Designing a minibinder against the bacterial UPF0235 protein E6J67_04260

The binder covers a surface of UPF0235 protein E6J67_04260 formed by strands and their adjoining loops. The strands present histidine, glutamine, proline and arginine, while the loops mix further arginines with small residues and an aspartate.

Target sequence: MVSKSDRAIKGAHVSIYRWVGPDLEISVHAQPGARRTETHGIHAEAIRIRIAARAVDGAANDALLGFLAEALRVPRRRCVLISGARSRKKQVRIESPDPARAQRTLAQWLQTSS

Starting 93-residue minibinder: NRRLEIIEEFIDNLEDAAEFVEELPPEEAREAMSDYADYIAAFLDEVKGFPPELEKRMRELTERMKKTSDPEEFLRLLREFIKALREYYERNQ

Structure prediction before any mutation:
Amino acid sequence: MVSKSDRAIKGAHVSIYRWVGPDLEISVHAQPGARRTETHGIHAEAIRIRIAARAVDGAANDALLGFLAEALRVPRRRCVLISGARSRKKQVRIESPDPARAQRTLAQWLQTSS
Amino acid sequence: NRRLEIIEEFIDNLEDAAEFVEELPPEEAREAMSDYADYIAAFLDEVKGFPPELEKRMRELTERMKKTSDPEEFLRLLREFIKALREYYERNQ
């Protein structure tokens, strides 16, 4: 937590995501029991991600990290669960994603459709 | 204990599922209901060691959840399932 001077450089959606240097940290509300893994709006200041995974240890976390890696076009090893391994509320770090792609993807996930 | 941790996490996930289904319009709720009934059935297939009467009750609730198209009935059955599983969890920790 020390030495990162840009941790919260913009105020918009700070509780949902933030940049920590080149890395993106995202708050996720993980919701297993879905037929496919996809985002579903915002819940409790986190991105709701419905997850296709069985009710066994680690399967939902693996599916979540794989989904985020694909969506942000980074290798799987650059998506790290930094808190919430056994909680629906999770924090995920995506290491050094392309900022333009990340901004576009986040904008899509944070939009409210009408 | 790992088994009890899996059960606790599952209970939490089902409580979240109940809130989610309750938020949805009926058509979307029915799709989610079908998915959750399958998710619950899979849990019962993977997690063993429940007392026979409890397992029988939980499977009966699951079959009724699979058959209903009424979200209110589904939520009642789901909450009965959660209550039964939570009572077991609390007794065994």
């Amino acid at each position: 937590m020390v030495s990162k001077s840009d941790r919260a450089i913009k105020g918009a959606h700070v509780s949902i995501y933030r940049w920590v240097g080149p890395d993106l940290e995202i708050s996720v509300h993980a919701q297993p029991g879905a037929r496919r893994t996809e985002t579903h709006g915002i819940h409790a200041e986190a991105i709701r991600i419905r997850i296709a995974a069985r009710a066994v240890d680690g399967a939902a976390n693996d599916a979540l990290l794989g989904f985020l890696a694909e969506a942000l076009r980074v290798p799987r090893r650059r998506c790290v669960l930094i808190s919430g391994a056994r909680s629906r509320k999770k924090q995920v770090r995506i290491e050094s994603p392309d900022p333009a792609r990340a901004q576009r993807t986040l904008a899509q996930w944070l939009q409210t459709s009408s | 204990n790992r088994r009890l941790e899996i059960i606790e996490e599952f209970i939490d996930n089902l409580e979240d599922a109940a809130e989610f289904v309750e938020e949805l319009p009926p058509e979307e709720a029915r799709e989610a209901m079908s998915d959750y009934a399958d998710y619950i059935a899979a849990f019962l297939d993977e997690v063993k060691g429940f007392p026979p009467e409890l397992e029988k009750r939980m499977r009966e609730l699951t079959e009724r959840m699979k058959k209903t198209s009424d979200p209110e009935e589904f939520l009642r059955l789901l909450r009965e399932f959660i209550k039964a599983l939570r009572e077991y969890y609390e007794r065994n920790q």

The binder meets this surface with its first two helices. All structures and outcomes here are computed, so a gain or loss reflects a prediction and not a measured affinity. Each design mutates the baseline, meaning the best binder so far.

1. The design p.Asp16Tyr + p.Phe20Gln + p.Asp35Tyr gives a large predicted loss. In the baseline, Asp16 hydrogen-bonds to target His29 and Gln31 and pairs with Arg88, Phe20 rests on the target's strands, and Asp35 pairs with target Arg35. The mutant cannot be placed reliably, and no single mutation can be blamed.

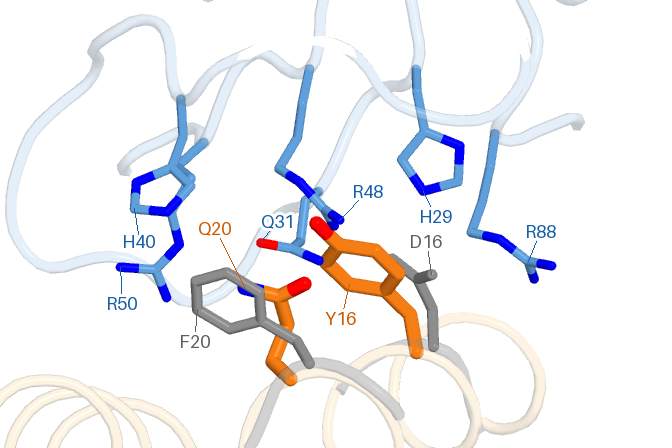
Mutations p.Asp16Tyr + p.Phe20Gln are overlaid on the baseline pose, with old side chains gray, new ones orange, and target residues, including His29, Gln31 and Arg88, blue. Each close-up shows one of several predicted models, with close polar atoms joined by dashes; only those that persist from model to model count as bonds in the text.

2. With p.Glu5Arg + p.Asp12Asn + p.Tyr39Met, the binder comes out far behind in the prediction. Arg5 puts a positive charge beside target Arg86, where Glu5 forms a salt bridge, and Met39 lacks the tyrosine's contact with target Gly33. Binder Asp16 also loses its hydrogen bonds. Repulsion and a loosened fit may both contribute.

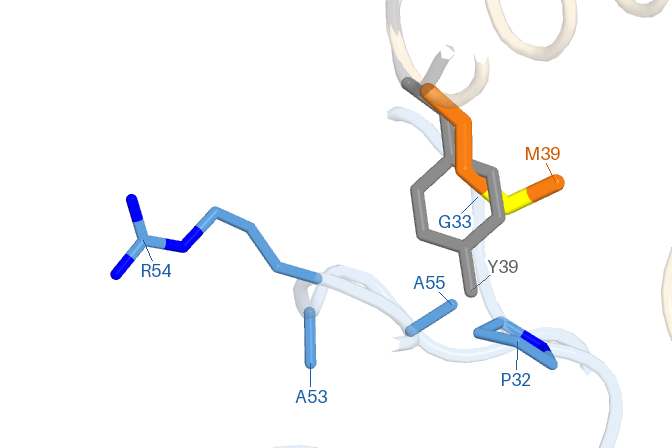
Mutation p.Tyr39Met is shown with target Pro32, Gly33 and Ala55.

3. Combining p.Ile6Phe + p.Asp12Glu + p.Tyr36Leu yields a predicted gain, and all three enter the baseline. On helix 1, Phe6 lies against target Ala55, Val56 and Asp57, a loop that isoleucine only grazes, and binder Glu9 gains a salt bridge to target Arg86. These contacts may outweigh the hydrogen bonds that positions 12 and 36 give up with target Arg88 and Arg50, respectively.

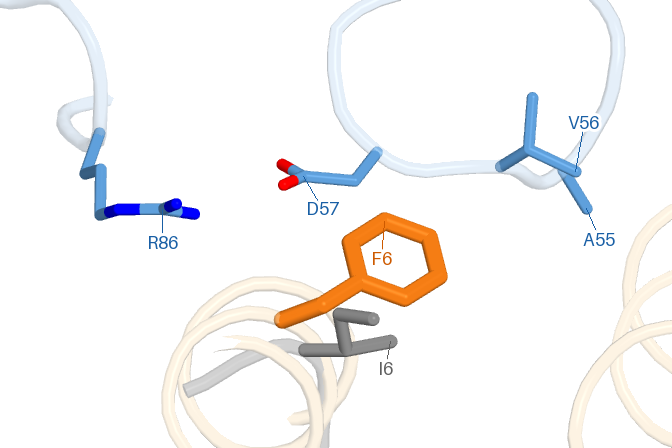
Mutation p.Ile6Phe is shown with target Ala55, Val56 and Asp57.

4. Alone, p.Asp16His causes a large predicted loss. The aspartate on helix 1 links target His29, Gln31 and Arg88, whereas the histidine design finds no dependable position. A bulkier, mostly neutral ring probably cannot replace a carboxylate that both accepts hydrogen bonds and balances a positive charge.

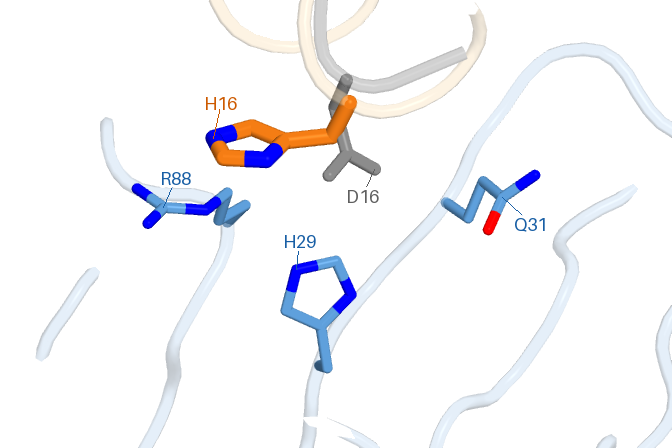
Mutation p.Asp16His appears with target His29, Gln31 and Arg88.

5. The prediction puts p.Glu12His + p.Ala42Ile + p.Phe43Leu far behind. All three positions make marginal contact at most, before and after, so their own contacts do not explain the result. Elsewhere, binder Arg2 loses its salt bridge to target Asp57, although binder Tyr39 gains a hydrogen bond to the backbone of target Arg54.

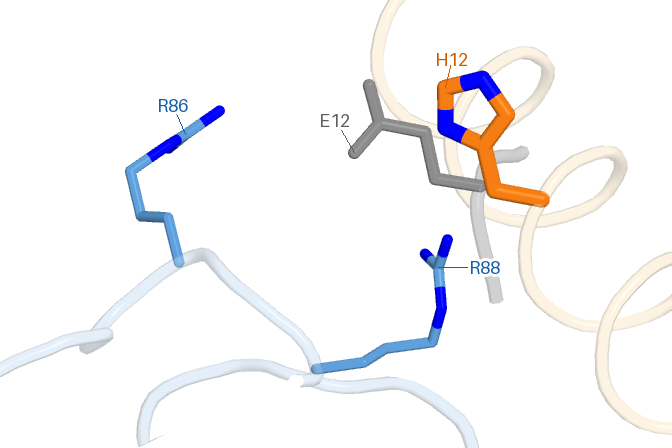
Mutation p.Glu12His appears with target Arg86 and Arg88.

6. For p.Phe6Tyr + p.Asp16Gly + p.Ser34Val, the predicted loss is large. Tyr6 keeps the ring's packing and adds hydrogen bonds to the target backbone, while Val34, like serine, only brushes target Arg35. Gly16 gives up the aspartate's hydrogen bonds and salt bridge, the likeliest cause in light of design 4.

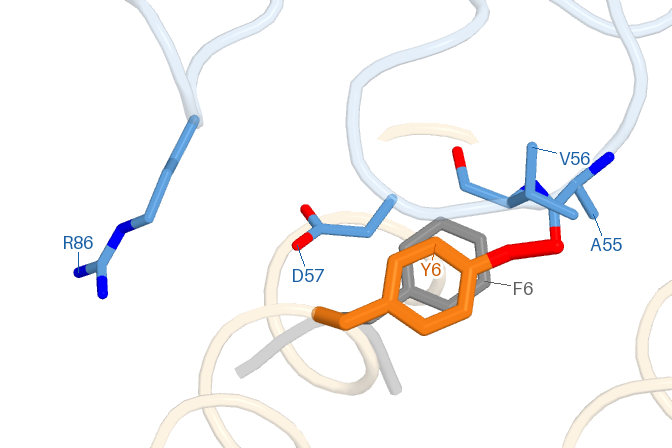
Mutation p.Phe6Tyr is drawn with target Ala55, Val56 and Asp57.

7. The single mutation p.Glu46Gln comes out far behind in the prediction. This helix 2 residue still touches target Val56 but no longer forms a salt bridge with target Arg54. Because the two side chains are similar in size, charge appears to be what matters. A new pairing of binder Glu31 with target Arg35 does not compensate.

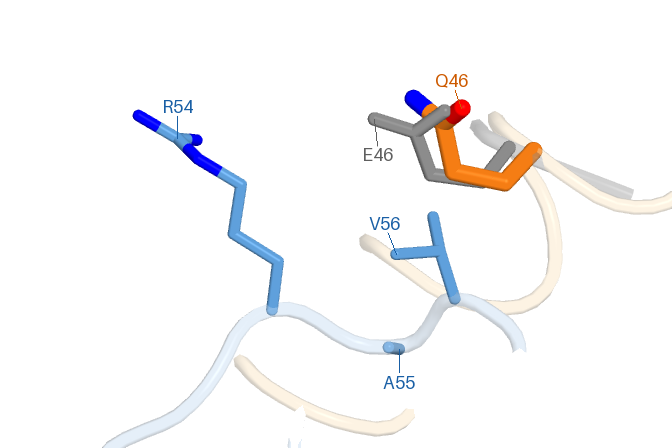
Mutation p.Glu46Gln is drawn with target Arg54, Ala55 and Val56.

8. Together, p.Arg2Tyr + p.Asp16Lys + p.Tyr39Phe produce a large predicted loss. The mutations remove the binder's charged partners for target Asp57 and Arg88, and no trustworthy pose emerges. Lys16 might be repelled by that arginine, but its effect is not isolated.

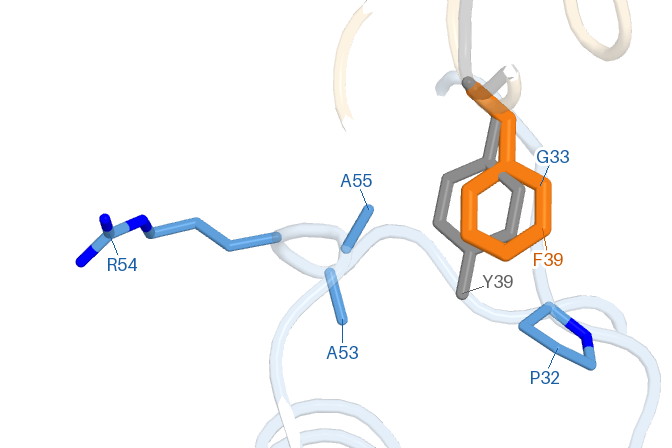
Mutation p.Tyr39Phe is overlaid on the baseline pose beside target Pro32, Gly33 and Ala55.

9. The reversion p.Phe6Ile falls far behind in the prediction. Isoleucine only skims target Val56 and Asp57, and binder Glu9 loses its bridge to target Arg86. Binder Phe10 and Phe43 regain contact with target Ala55, but not enough to compensate. This isolates the value of Phe6, whose ring presumably reaches the loop better.

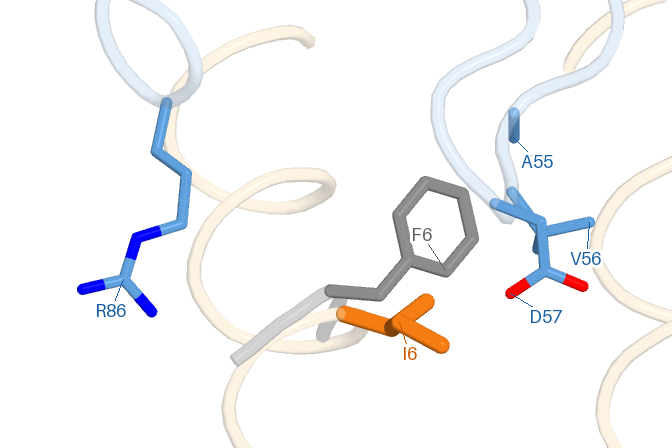
Mutation p.Phe6Ile is shown with target Val56, Asp57 and Arg86.

10. By itself, p.Arg2Tyr gives a predicted loss. Arg2, early in helix 1, pairs with target Asp57 while lying near the like charge of target Arg86. Tyrosine retains only a glancing contact with the latter, suggesting that the salt bridge is worth more than the repulsion costs.

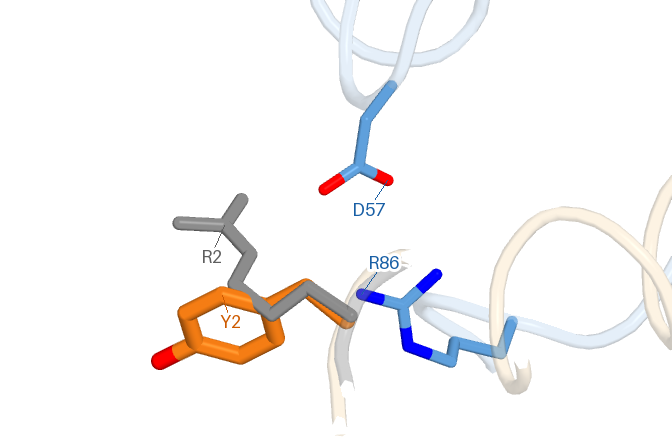
Mutation p.Arg2Tyr is shown with target Asp57 and Arg86.

11. The design p.Phe20Thr + p.Ala32Gln + p.Asp35Tyr comes out far behind in the prediction. Thr20 hydrogen-bonds to target Gln31 but gives up the ring's broad packing on target Gln31, His40, Arg48 and Arg50. Position 32 stays peripheral, and binder positions 35 and 46 lose their salt bridges. Lost packing and lost charge pairing are both plausible causes.

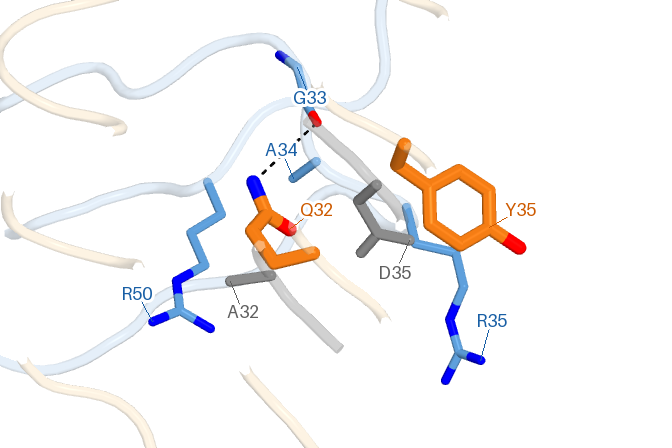
Mutations p.Ala32Gln + p.Asp35Tyr appear with target Gly33, Ala34, Arg35 and Arg50.

12. Taken separately, p.Asp35Tyr brings a large predicted loss. The tyrosine on helix 2 lies against target Arg35 and hydrogen-bonds to it, but cannot form the aspartate's salt bridge. Binder Glu46 also loses its bridge to target Arg54. A neutral hydrogen bond seems a poor substitute for opposite charge here.

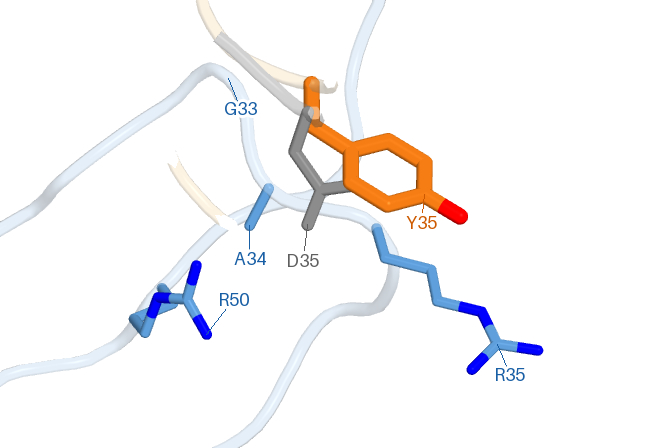
Mutation p.Asp35Tyr appears with target Gly33, Ala34 and Arg35.

13. With p.Glu9Arg + p.Leu24Phe + p.Glu46Ala, the predicted loss is large. The baseline glutamates pair with target Arg86 and Arg54, while Leu24, in a binder loop, hardly reaches target His40. The mutant's placement is uncertain, but removing both acids is a reasonable explanation, consistent with design 7.

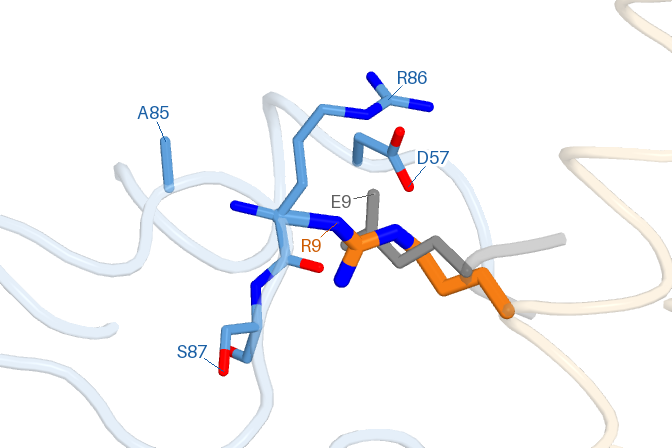
Mutation p.Glu9Arg is drawn with target Asp57 and Arg86.

14. The prediction places p.Glu5Gln + p.Phe20Trp + p.Ala32Gly far behind. Gln5 touches target Arg86 without a salt bridge, and Trp20 keeps contact with target Gln31 and Arg50 but loses its packing against His40 and Arg48. Gly32 remains peripheral, though glycine can destabilize a helix. These effects cannot be separated.

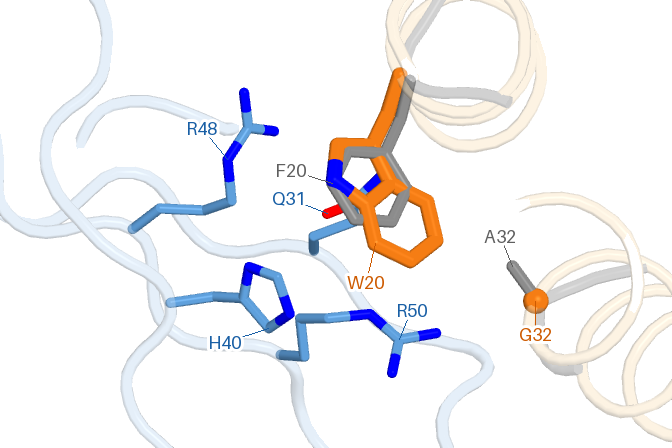
Mutations p.Phe20Trp + p.Ala32Gly are drawn with target Gln31, His40, Arg48 and Arg50.

15. The mutation p.Leu36Phe comes out ahead in the prediction and joins the baseline. From helix 2, leucine scarcely reaches target Gly33, whereas phenylalanine settles against both target Gln31 and Gly33. A flat ring probably suits the backbone that glycine leaves exposed.

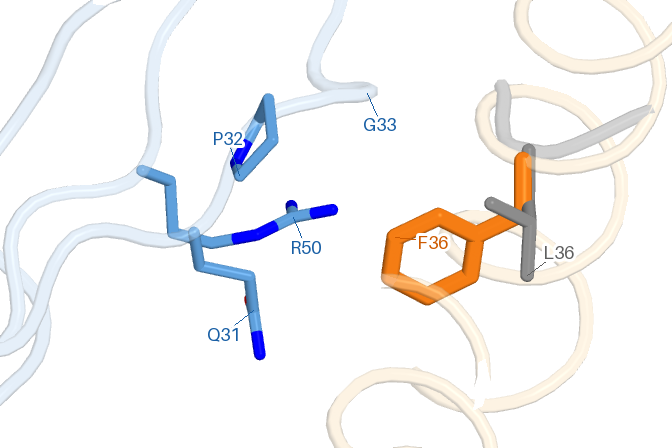
Mutation p.Leu36Phe is shown with target Gln31, Pro32 and Gly33.

16. Introducing p.Arg2His + p.Tyr39Ser + p.Glu46Lys leads to a large predicted loss. The mutations remove the salt-bridge partners of target Asp57 and Arg54, along with the ring covering target Pro32, Gly33 and Ala55. Lys46 may also repel target Arg54, but without a reliable pose this remains conjecture.

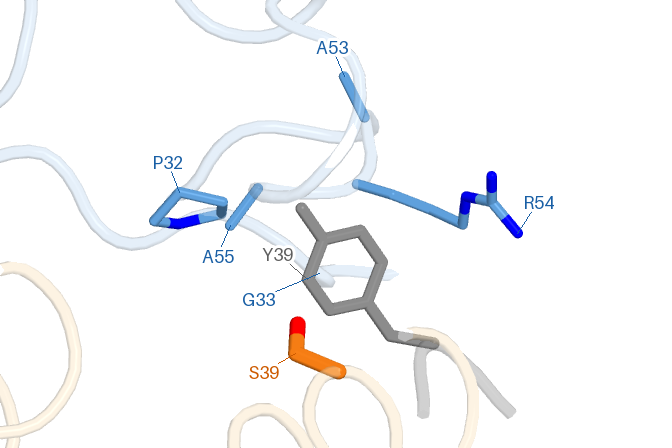
Mutation p.Tyr39Ser is shown with target Pro32, Gly33 and Ala55.

The best binder is design 15, which differs from the start by p.Ile6Phe + p.Asp12Glu + p.Tyr36Phe. It comes out far ahead of the start in the prediction, with a confidently modelled interface. Glu12 is carried along without separate evidence of benefit.

Final sequence: NRRLEFIEEFIENLEDAAEFVEELPPEEAREAMSDFADYIAAFLDEVKGFPPELEKRMRELTERMKKTSDPEEFLRLLREFIKALREYYERNQ

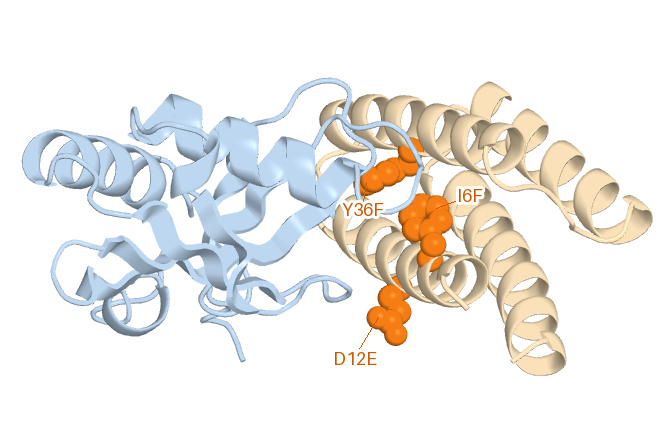
The final complex shows the target in pale blue and the binder in pale orange, with side chains that differ from the start as orange spheres.

Against this arginine-rich surface, the predictions favor a binder with well-placed acids. Single mutations support Asp16 facing target His29, Gln31 and Arg88, Asp35 facing target Arg35, and Glu46 facing target Arg54. Binder Glu5 and Glu9 pair with target Arg86, though they are altered only in combinations. Binder Arg2, opposite target Asp57, is a useful positive charge.

The predictions also favor phenylalanine at binder position 6, against the target loop from Ala55 to Asp57, and at position 36, against target Gln31 and Gly33. Binder Phe20 and Tyr39 appear worth keeping, on less direct evidence. The changes to avoid are neutralizing or reversing the paired charges and replacing the rings at positions 6 and 36 with branched aliphatic side chains.